Nanobody recognition of a helix and strand on dihydroneopterin aldolase

The site on 7,8-dihydroneopterin aldolase from Apibacter posed a mixed chemical problem. A helix and a nearby strand presented aromatic and aliphatic side chains among charged and polar ones, so a binder had to cover greasy surface while leaving polar groups with partners or access to water. Every structure and every judgment of binding here was computed, and none was measured.

Target sequence: MEKIKLKNIRIYANHGCMAEEAKIGSFYLINLTVWMDLKMAGLSDNLTDTVNYGDLTNIIKAQMHKRSNLLENIAHRILFEINLQFPTINKAKISVEKINPPVNADLDTVKVTFKKKFN

Starting nanobody, numbered sequentially rather than by an antibody scheme: QVQLQESGGGLVQAGGSLRLSCAASGSISNIKAMGWYRQAPGKQRELVAAILISGDIKYANSVKGRFTISRDNAANTVYLQMNSLKPEDTAVYYCNVDSLERGGDFYNYWGQGTQVTVSS

Predicted complex (target, then binder):
Amino acid sequence: MEKIKLKNIRIYANHGCMAEEAKIGSFYLINLTVWMDLKMAGLSDNLTDTVNYGDLTNIIKAQMHKRSNLLENIAHRILFEINLQFPTINKAKISVEKINPPVNADLDTVKVTFKKKFN
Amino acid sequence: QVQLQESGGGLVQAGGSLRLSCAASGSISNIKAMGWYRQAPGKQRELVAAILISGDIKYANSVKGRFTISRDNAANTVYLQMNSLKPEDTAVYYCNVDSLERGGDFYNYWGQGTQVTVSS
Repeated sequence: MEKIKLKNIRIYANHGCMAEEAKIGSFYLINLTVWMDLKMAGLSDNLTDTVNYGDLTNIIKAQMHKRSNLLENIAHRILFEINLQFPTINKAKISVEKINPPVNADLDTVKVTFKKKFN
Repeated sequence: QVQLQESGGGLVQAGGSLRLSCAASGSISNIKAMGWYRQAPGKQRELVAAILISGDIKYANSVKGRFTISRDNAANTVYLQMNSLKPEDTAVYYCNVDSLERGGDFYNYWGQGTQVTVSS
């Protein structure tokens, strides 16, 4: 099964349940892989036989502008919306990484990774 | 596993109403979305309405203002109130649950479907 990968989409957003997080956002790195049959697109050179990666990035941006308390919720919303808009996708994998999270620990990032089989 | 029990389909005259319900049972602790999809003969299955655990609600444009989705938070049951039904609404309606499985993967669970037929 062929795939499309969108790597290290950098987005600034205000997720999390703390008051500081509403006022001072963080940078996020989004990584998305979608699996689908790309054999016809390879033969036809036709955009209607594949998924436009610009559309995928627009979904990610739109969902990241909706504030969530949990990274898991963001990941779910993105996978849910991609599943709705692109029924030809077989499955997707997303990671959502928050840079410099406000936790009581010395760490660089927190990352959650989820997959969803669409059909 | 999640088990889904659908009810409420049937035959109705155009302009009429039906109410679908779907109860989820089994491994329900991590349900993240519940909703309804439909499939008419020869067409792809399409979203009708969904309600996410956050409370966010989505409707297909073709049903906005006519259909209402609601959820009983305690019973893991989703309802679809369908008013002002049209022949174009004729389809098999499927309950759908999006649940987080062990291992961190989201999975769609589907009901067996209930026929809705709207006669002119």

In the starting model, the binder's K32, A33, L47, L52 and K58 lay along the target helix, covering H76, F80 and L84, with K58 also forming a salt bridge to E81. The binder's CDR3 loop reached both the helix and the target strand around F114, K115 and K116. A script chose the swaps, applying each round's to the running best.

Round 1. With D105->E in CDR3, computed binding went up. Both acids rested against the target's K115, but glutamate reaches one methylene farther. The binder's G104 gained a backbone hydrogen bond with K115, its Y107 met the target's K117, and its K58 no longer sat near the like-charged target K66. The longer side chain may have let the loop settle along the strand. This variant became the running best.

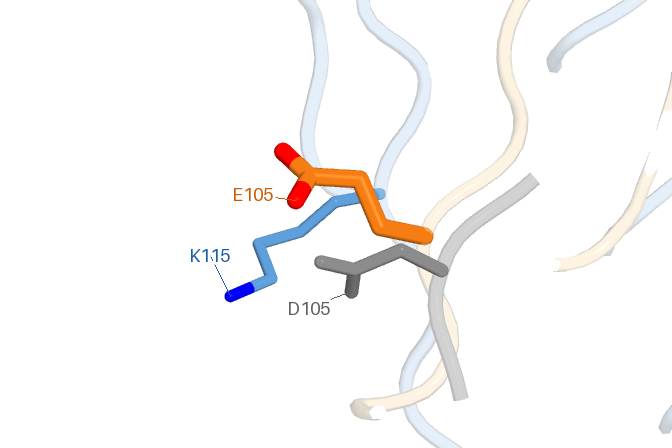
D105->E beside the target's K115, with the old side chain gray, the new one orange and target residues blue. Each close-up shows one of several predicted models, with close polar atoms joined by dashes; the description keeps to bonds found in a majority of the models.

Round 2. A50->P in CDR2 was predicted to be strongly deleterious. The alanine had only grazed the target's F80, and the variant could not be placed reliably on the target. Proline lacks an amide hydrogen and restricts the backbone, so it may have distorted the binder's surface facing the helix. The alanine stayed.

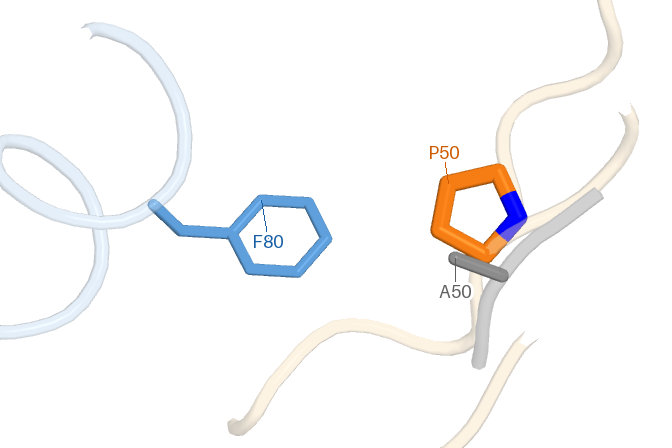
A50->P near the target's F80, with the variant laid onto the earlier design's pose.

Round 3. D98->L and F106->L were made together in CDR3, and the modelled interaction got weaker. D98 had formed a hydrogen bond to the target's H76 and a salt bridge with K116. F106 had touched target residues H76, L79, F114 and K116 while pairing its backbone with K115 and K117. The variant bound in a different pose, with both leucines against the target's F80 and N83, and L106 still touching K116 but hydrogen-bonding through its backbone to N119. The cost could not be divided between the swaps, and neither was kept.

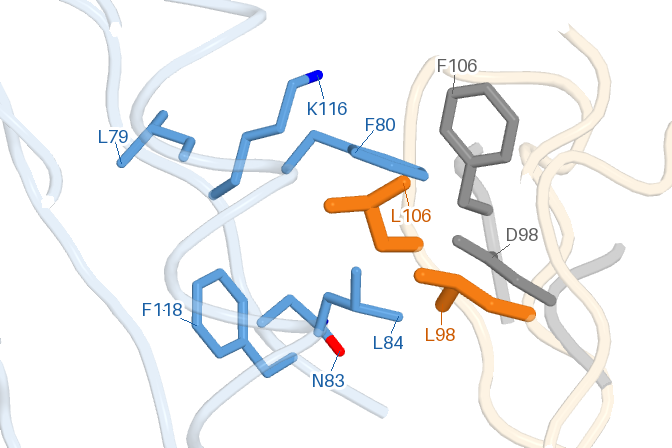
F106->L and D98->L with target residues L79, F80, N83, L84, K116 and F118, the old binder laid onto the new pose.

Round 4. After K58->L in CDR2, predicted affinity decreased. Leucine touched the target's F80, E81 and L84 but could not replace lysine's salt bridge with E81. The binder gained contacts through Y37, E46 and A50, while its F106 and Y107 lost theirs with the target's K117, and its N108 lost a hydrogen bond to N83. The charge pair apparently mattered more than added nonpolar contact, and lysine was retained.

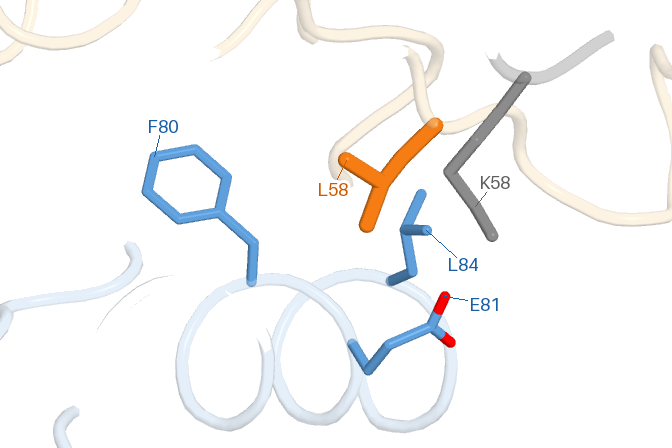
K58->L beside the target's F80, E81 and L84.

Round 5. The CDR3 pair L100->K and F106->R sent computed binding sharply down. Both original residues had leaned on the target's F114, and no dependable pose emerged without them. Two positive charges were plausibly ill suited to a greasy patch adjoining the target's K115 and K116, although their separate effects were unknown. The pair was discarded.

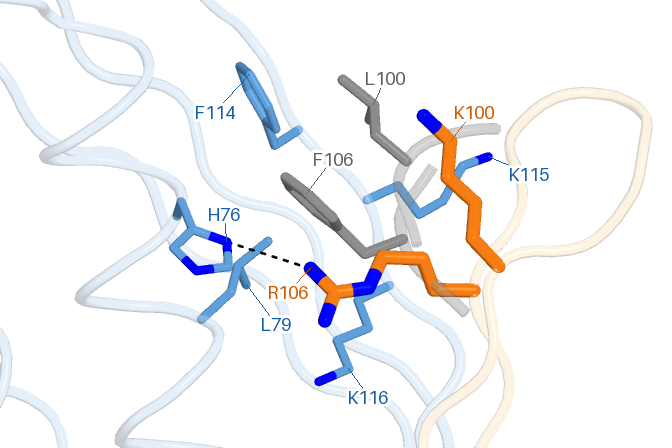
F106->R and L100->K with the target's H76, L79, F114, K115 and K116.

Round 6. When L100->F was combined with F106->G, the modelled interface deteriorated severely, leaving no trustworthy pose. Glycine removed the ring that had spanned the target's helix and strand, while phenylalanine added bulk where leucine had met the target's F114. An aromatic ring elsewhere in the loop evidently did not compensate, though either swap could have done harm. Neither went forward.

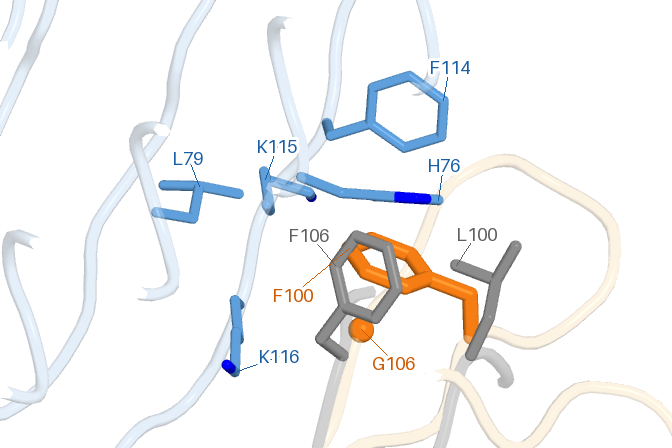
F106->G and L100->F with the target's H76, L79, F114, K115 and K116.

Round 7. F106->M alone made the modelled interaction much weaker. Methionine is hydrophobic and fairly large, yet the variant had no well-defined placement. This suggested that the space among the target's H76, L79, F114 and K116 called for a flat, rigid ring, which a flexible chain imitates poorly. That reading also fitted the earlier leucine, arginine and glycine variants. F106 remained.

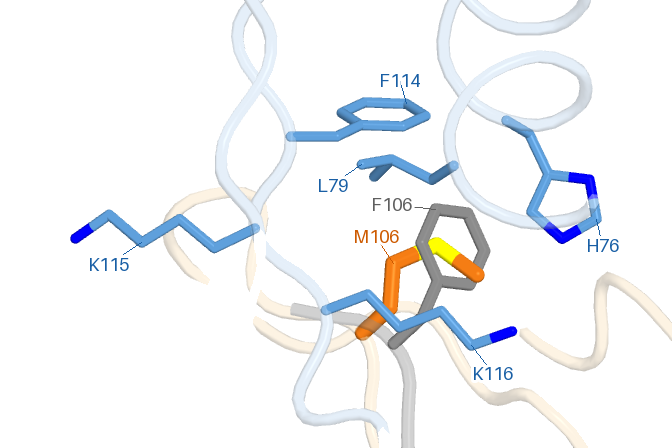
F106->M among the target's H76, L79, F114, K115 and K116.

Round 8. L52->P in CDR2, together with L100->I in CDR3, was predicted to be highly deleterious. L52 had covered the target's H76 and F80, and L100 had met F114, but the variant's position was too uncertain to read new contacts. Proline could have bent CDR2, and isoleucine could have crowded the CDR3 backbone. The round did not separate these possibilities, and both leucines stayed.

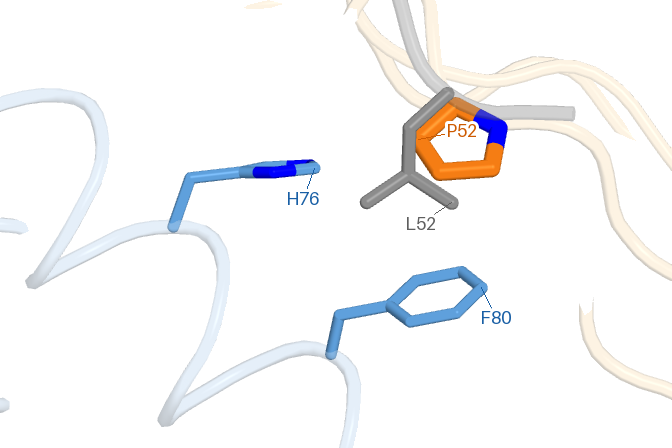
L52->P beside the target's H76 and F80.

Round 9. With A33->L in CDR1, computed binding went down. Alanine had touched the target's F80, and leucine reached H76 as well, while the binder's K58 picked up L84. However, the binder's F106 and Y107 lost their contacts with the target's K117, and its N108 lost the hydrogen bond to N83, just as in round 4. Extra bulk against the helix may have nudged CDR3 away from these partners. The swap was dropped.

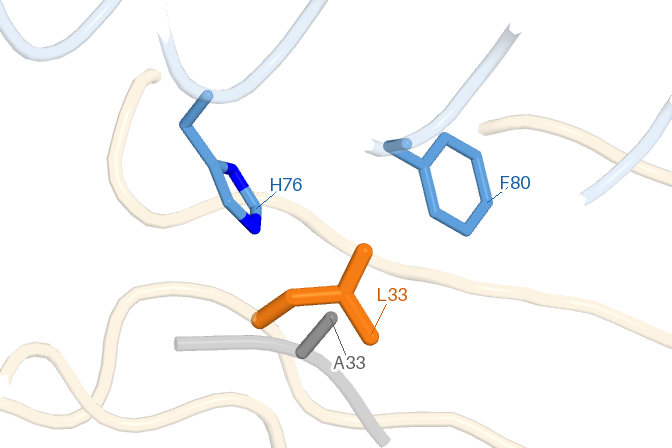
A33->L beside the target's H76 and F80.

Round 10. L100->I, now on its own, caused a large decrease in predicted affinity. Isoleucine still touched the target's F114, but the backbone hydrogen bond between the binder's G104 and the target's K115 disappeared. The two isomers differ in where they branch, so the loop's fit probably depended on leucine's particular shape. This swap could therefore have accounted for the decline in round 8 even without the proline. Leucine was kept.

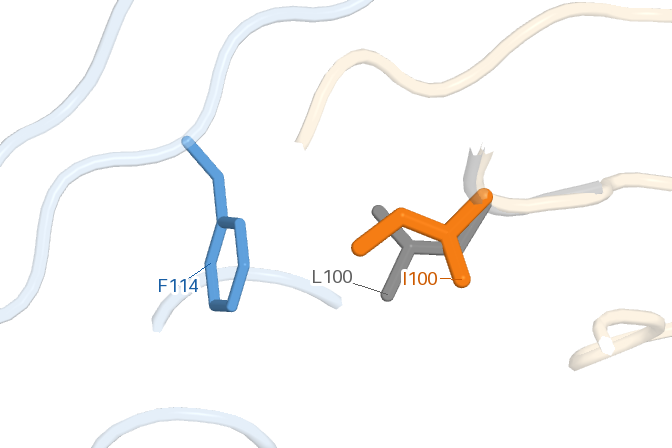
L100->I against the target's F114.

Round 11. Following K58->N, the modelled interface deteriorated greatly, and no credible pose was found. Asparagine is short and neutral, offering neither lysine's charge for the target's E81 nor its hydrocarbon stem for F80. Leucine had preserved the nonpolar contact and cost less, which suggested that both parts of lysine contributed. The running best was unchanged.

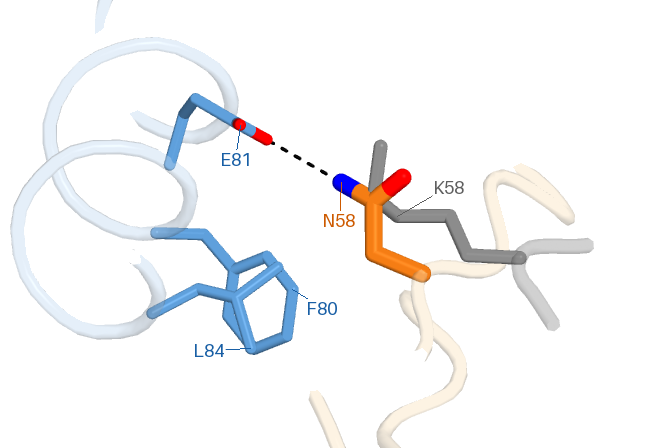
K58->N near the target's F80, E81 and L84.

Round 12. G103->L and F106->L, both in CDR3, drove computed binding far down. G103 had only brushed the target's K115, whereas F106 had contacted both helix and strand, and the variant's placement was unreliable. Losing the ring was a likely cause, but replacing a flexible glycine could also have strained the loop. Both swaps were set aside.

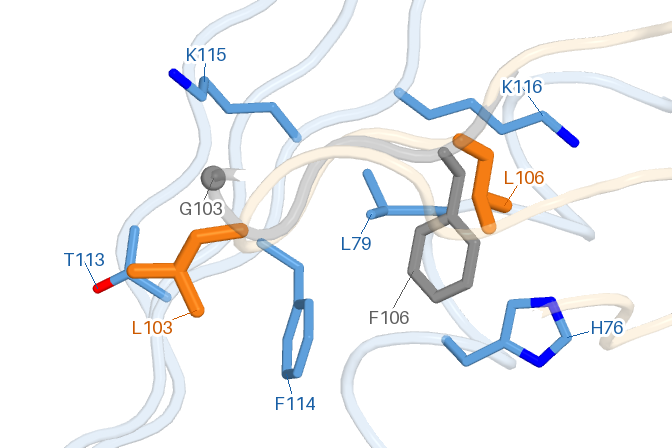
F106->L and G103->L with target residues H76, L79, T113, F114, K115 and K116, the variant laid onto the earlier design's pose.

Round 13. S99->K in CDR3 was predicted to be beneficial. Neither serine nor lysine made a lasting contact with the target, and the only change noted was the loss of a salt bridge between the binder's D56 and the target's K66. The contacts did not explain the gain. The variant became the running best, carrying K99 alongside E105.

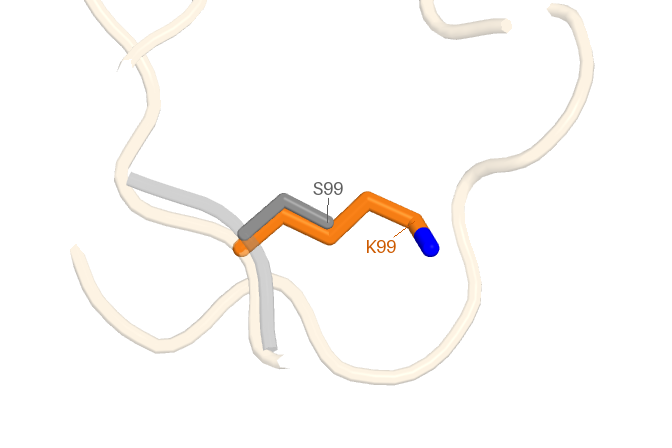
S99->K, with no target residue close enough to be drawn.

Round 14. A50->P was applied to this updated design, and the modelled interaction got far weaker. Alanine had rested on the target's F80, and proline added L84, with further new contacts from the binder's Y37, E46 and L47. Yet the binder's D98 lost its hydrogen bond to the target's H76, and N108 lost those to N83 and the F118 backbone. Proline seemed to alter how the binder sat, at the expense of its polar anchors, and was rejected as in round 2.

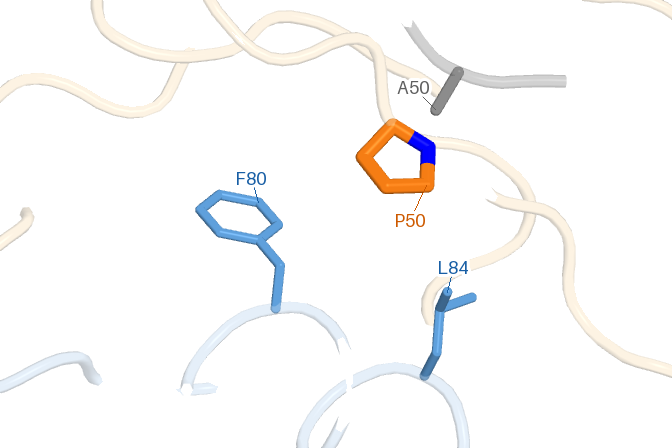
A50->P beside the target's F80 and L84.

Round 15. On making L100->R, predicted affinity decreased steeply. Arginine still lay against the target's F114, and the binder's D56 and D98 gained contacts with the target's K66 and K116, respectively. But the binder's G104 lost its backbone bond with K115, and its F106 parted from L79. As with isoleucine, merely touching F114 was insufficient, which implied that leucine helped hold the surrounding loop in place. L100 stayed.

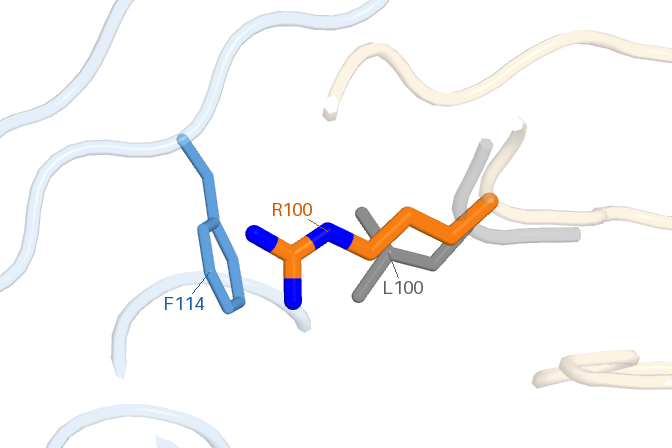
L100->R against the target's F114.

Round 16. With L52->F in CDR2 and G104->Y in CDR3, the modelled interface improved. F52 covered the target's H76 and F80 as leucine had, but with a broader aromatic face. Y104 kept glycine's backbone bond with the target's K115 and added a ring against F114. The binder's K58 also gained contact with L84, and its D98 fitted against H76. Both new rings plausibly suited their aromatic neighbors, but neither was tested alone, so the credit belonged to the pair. Both were carried forward.

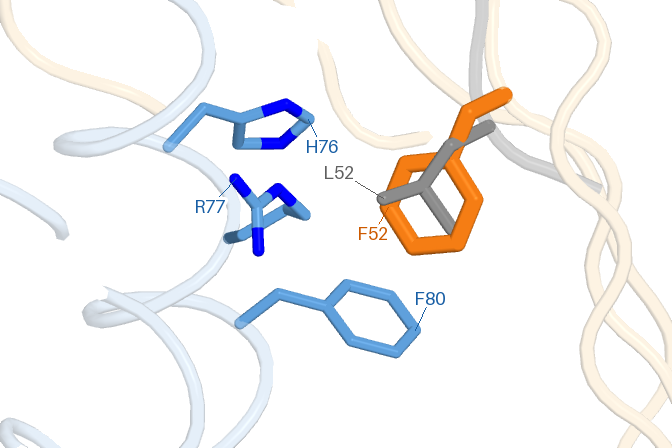
L52->F with the target's H76, R77 and F80.

The round 16 design was the best overall. It combined L52->F, S99->K, G104->Y and D105->E, had a confidently modelled interface, and was predicted to bind far better than the starting nanobody.

Final sequence: QVQLQESGGGLVQAGGSLRLSCAASGSISNIKAMGWYRQAPGKQRELVAAIFISGDIKYANSVKGRFTISRDNAANTVYLQMNSLKPEDTAVYYCNVDKLERGYEFYNYWGQGTQVTVSS

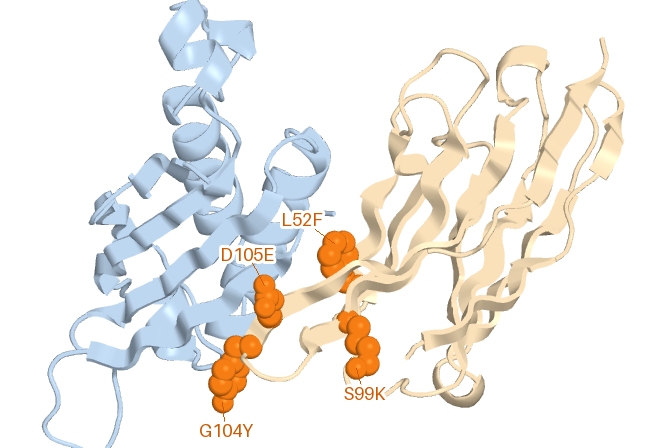
The whole final complex, with the target pale blue, the binder pale orange and side chains that differ from the start as orange spheres.

For this target, the predictions favored a binder that held helix and strand together. In CDR3, they favored phenylalanine at 106 between the target's H76, L79, F114 and K116, leucine at 100 against F114, and backbone pairing from binder positions 104 and 106 to the target's K115 and K117. Glutamate was preferred to aspartate at 105, and lysine to serine at 99, the latter without an evident contact. Aromatic residues at 52 and 104 were favored as a pair.

Around this core, the favored design kept lysine at 58 for the target's E81 and L47 against L84. It also kept two polar residues never varied on their own: D98 for the target's H76 and K116, and N108 for N83, K116 and the F118 backbone. The predictions argued against proline at 50, added bulk at 33, neutral replacements at 58, nonaromatic residues at 106, and even a close isomer at 100. Extra contact with the helix was repeatedly disfavored when it came at the cost of CDR3's hydrogen bonds.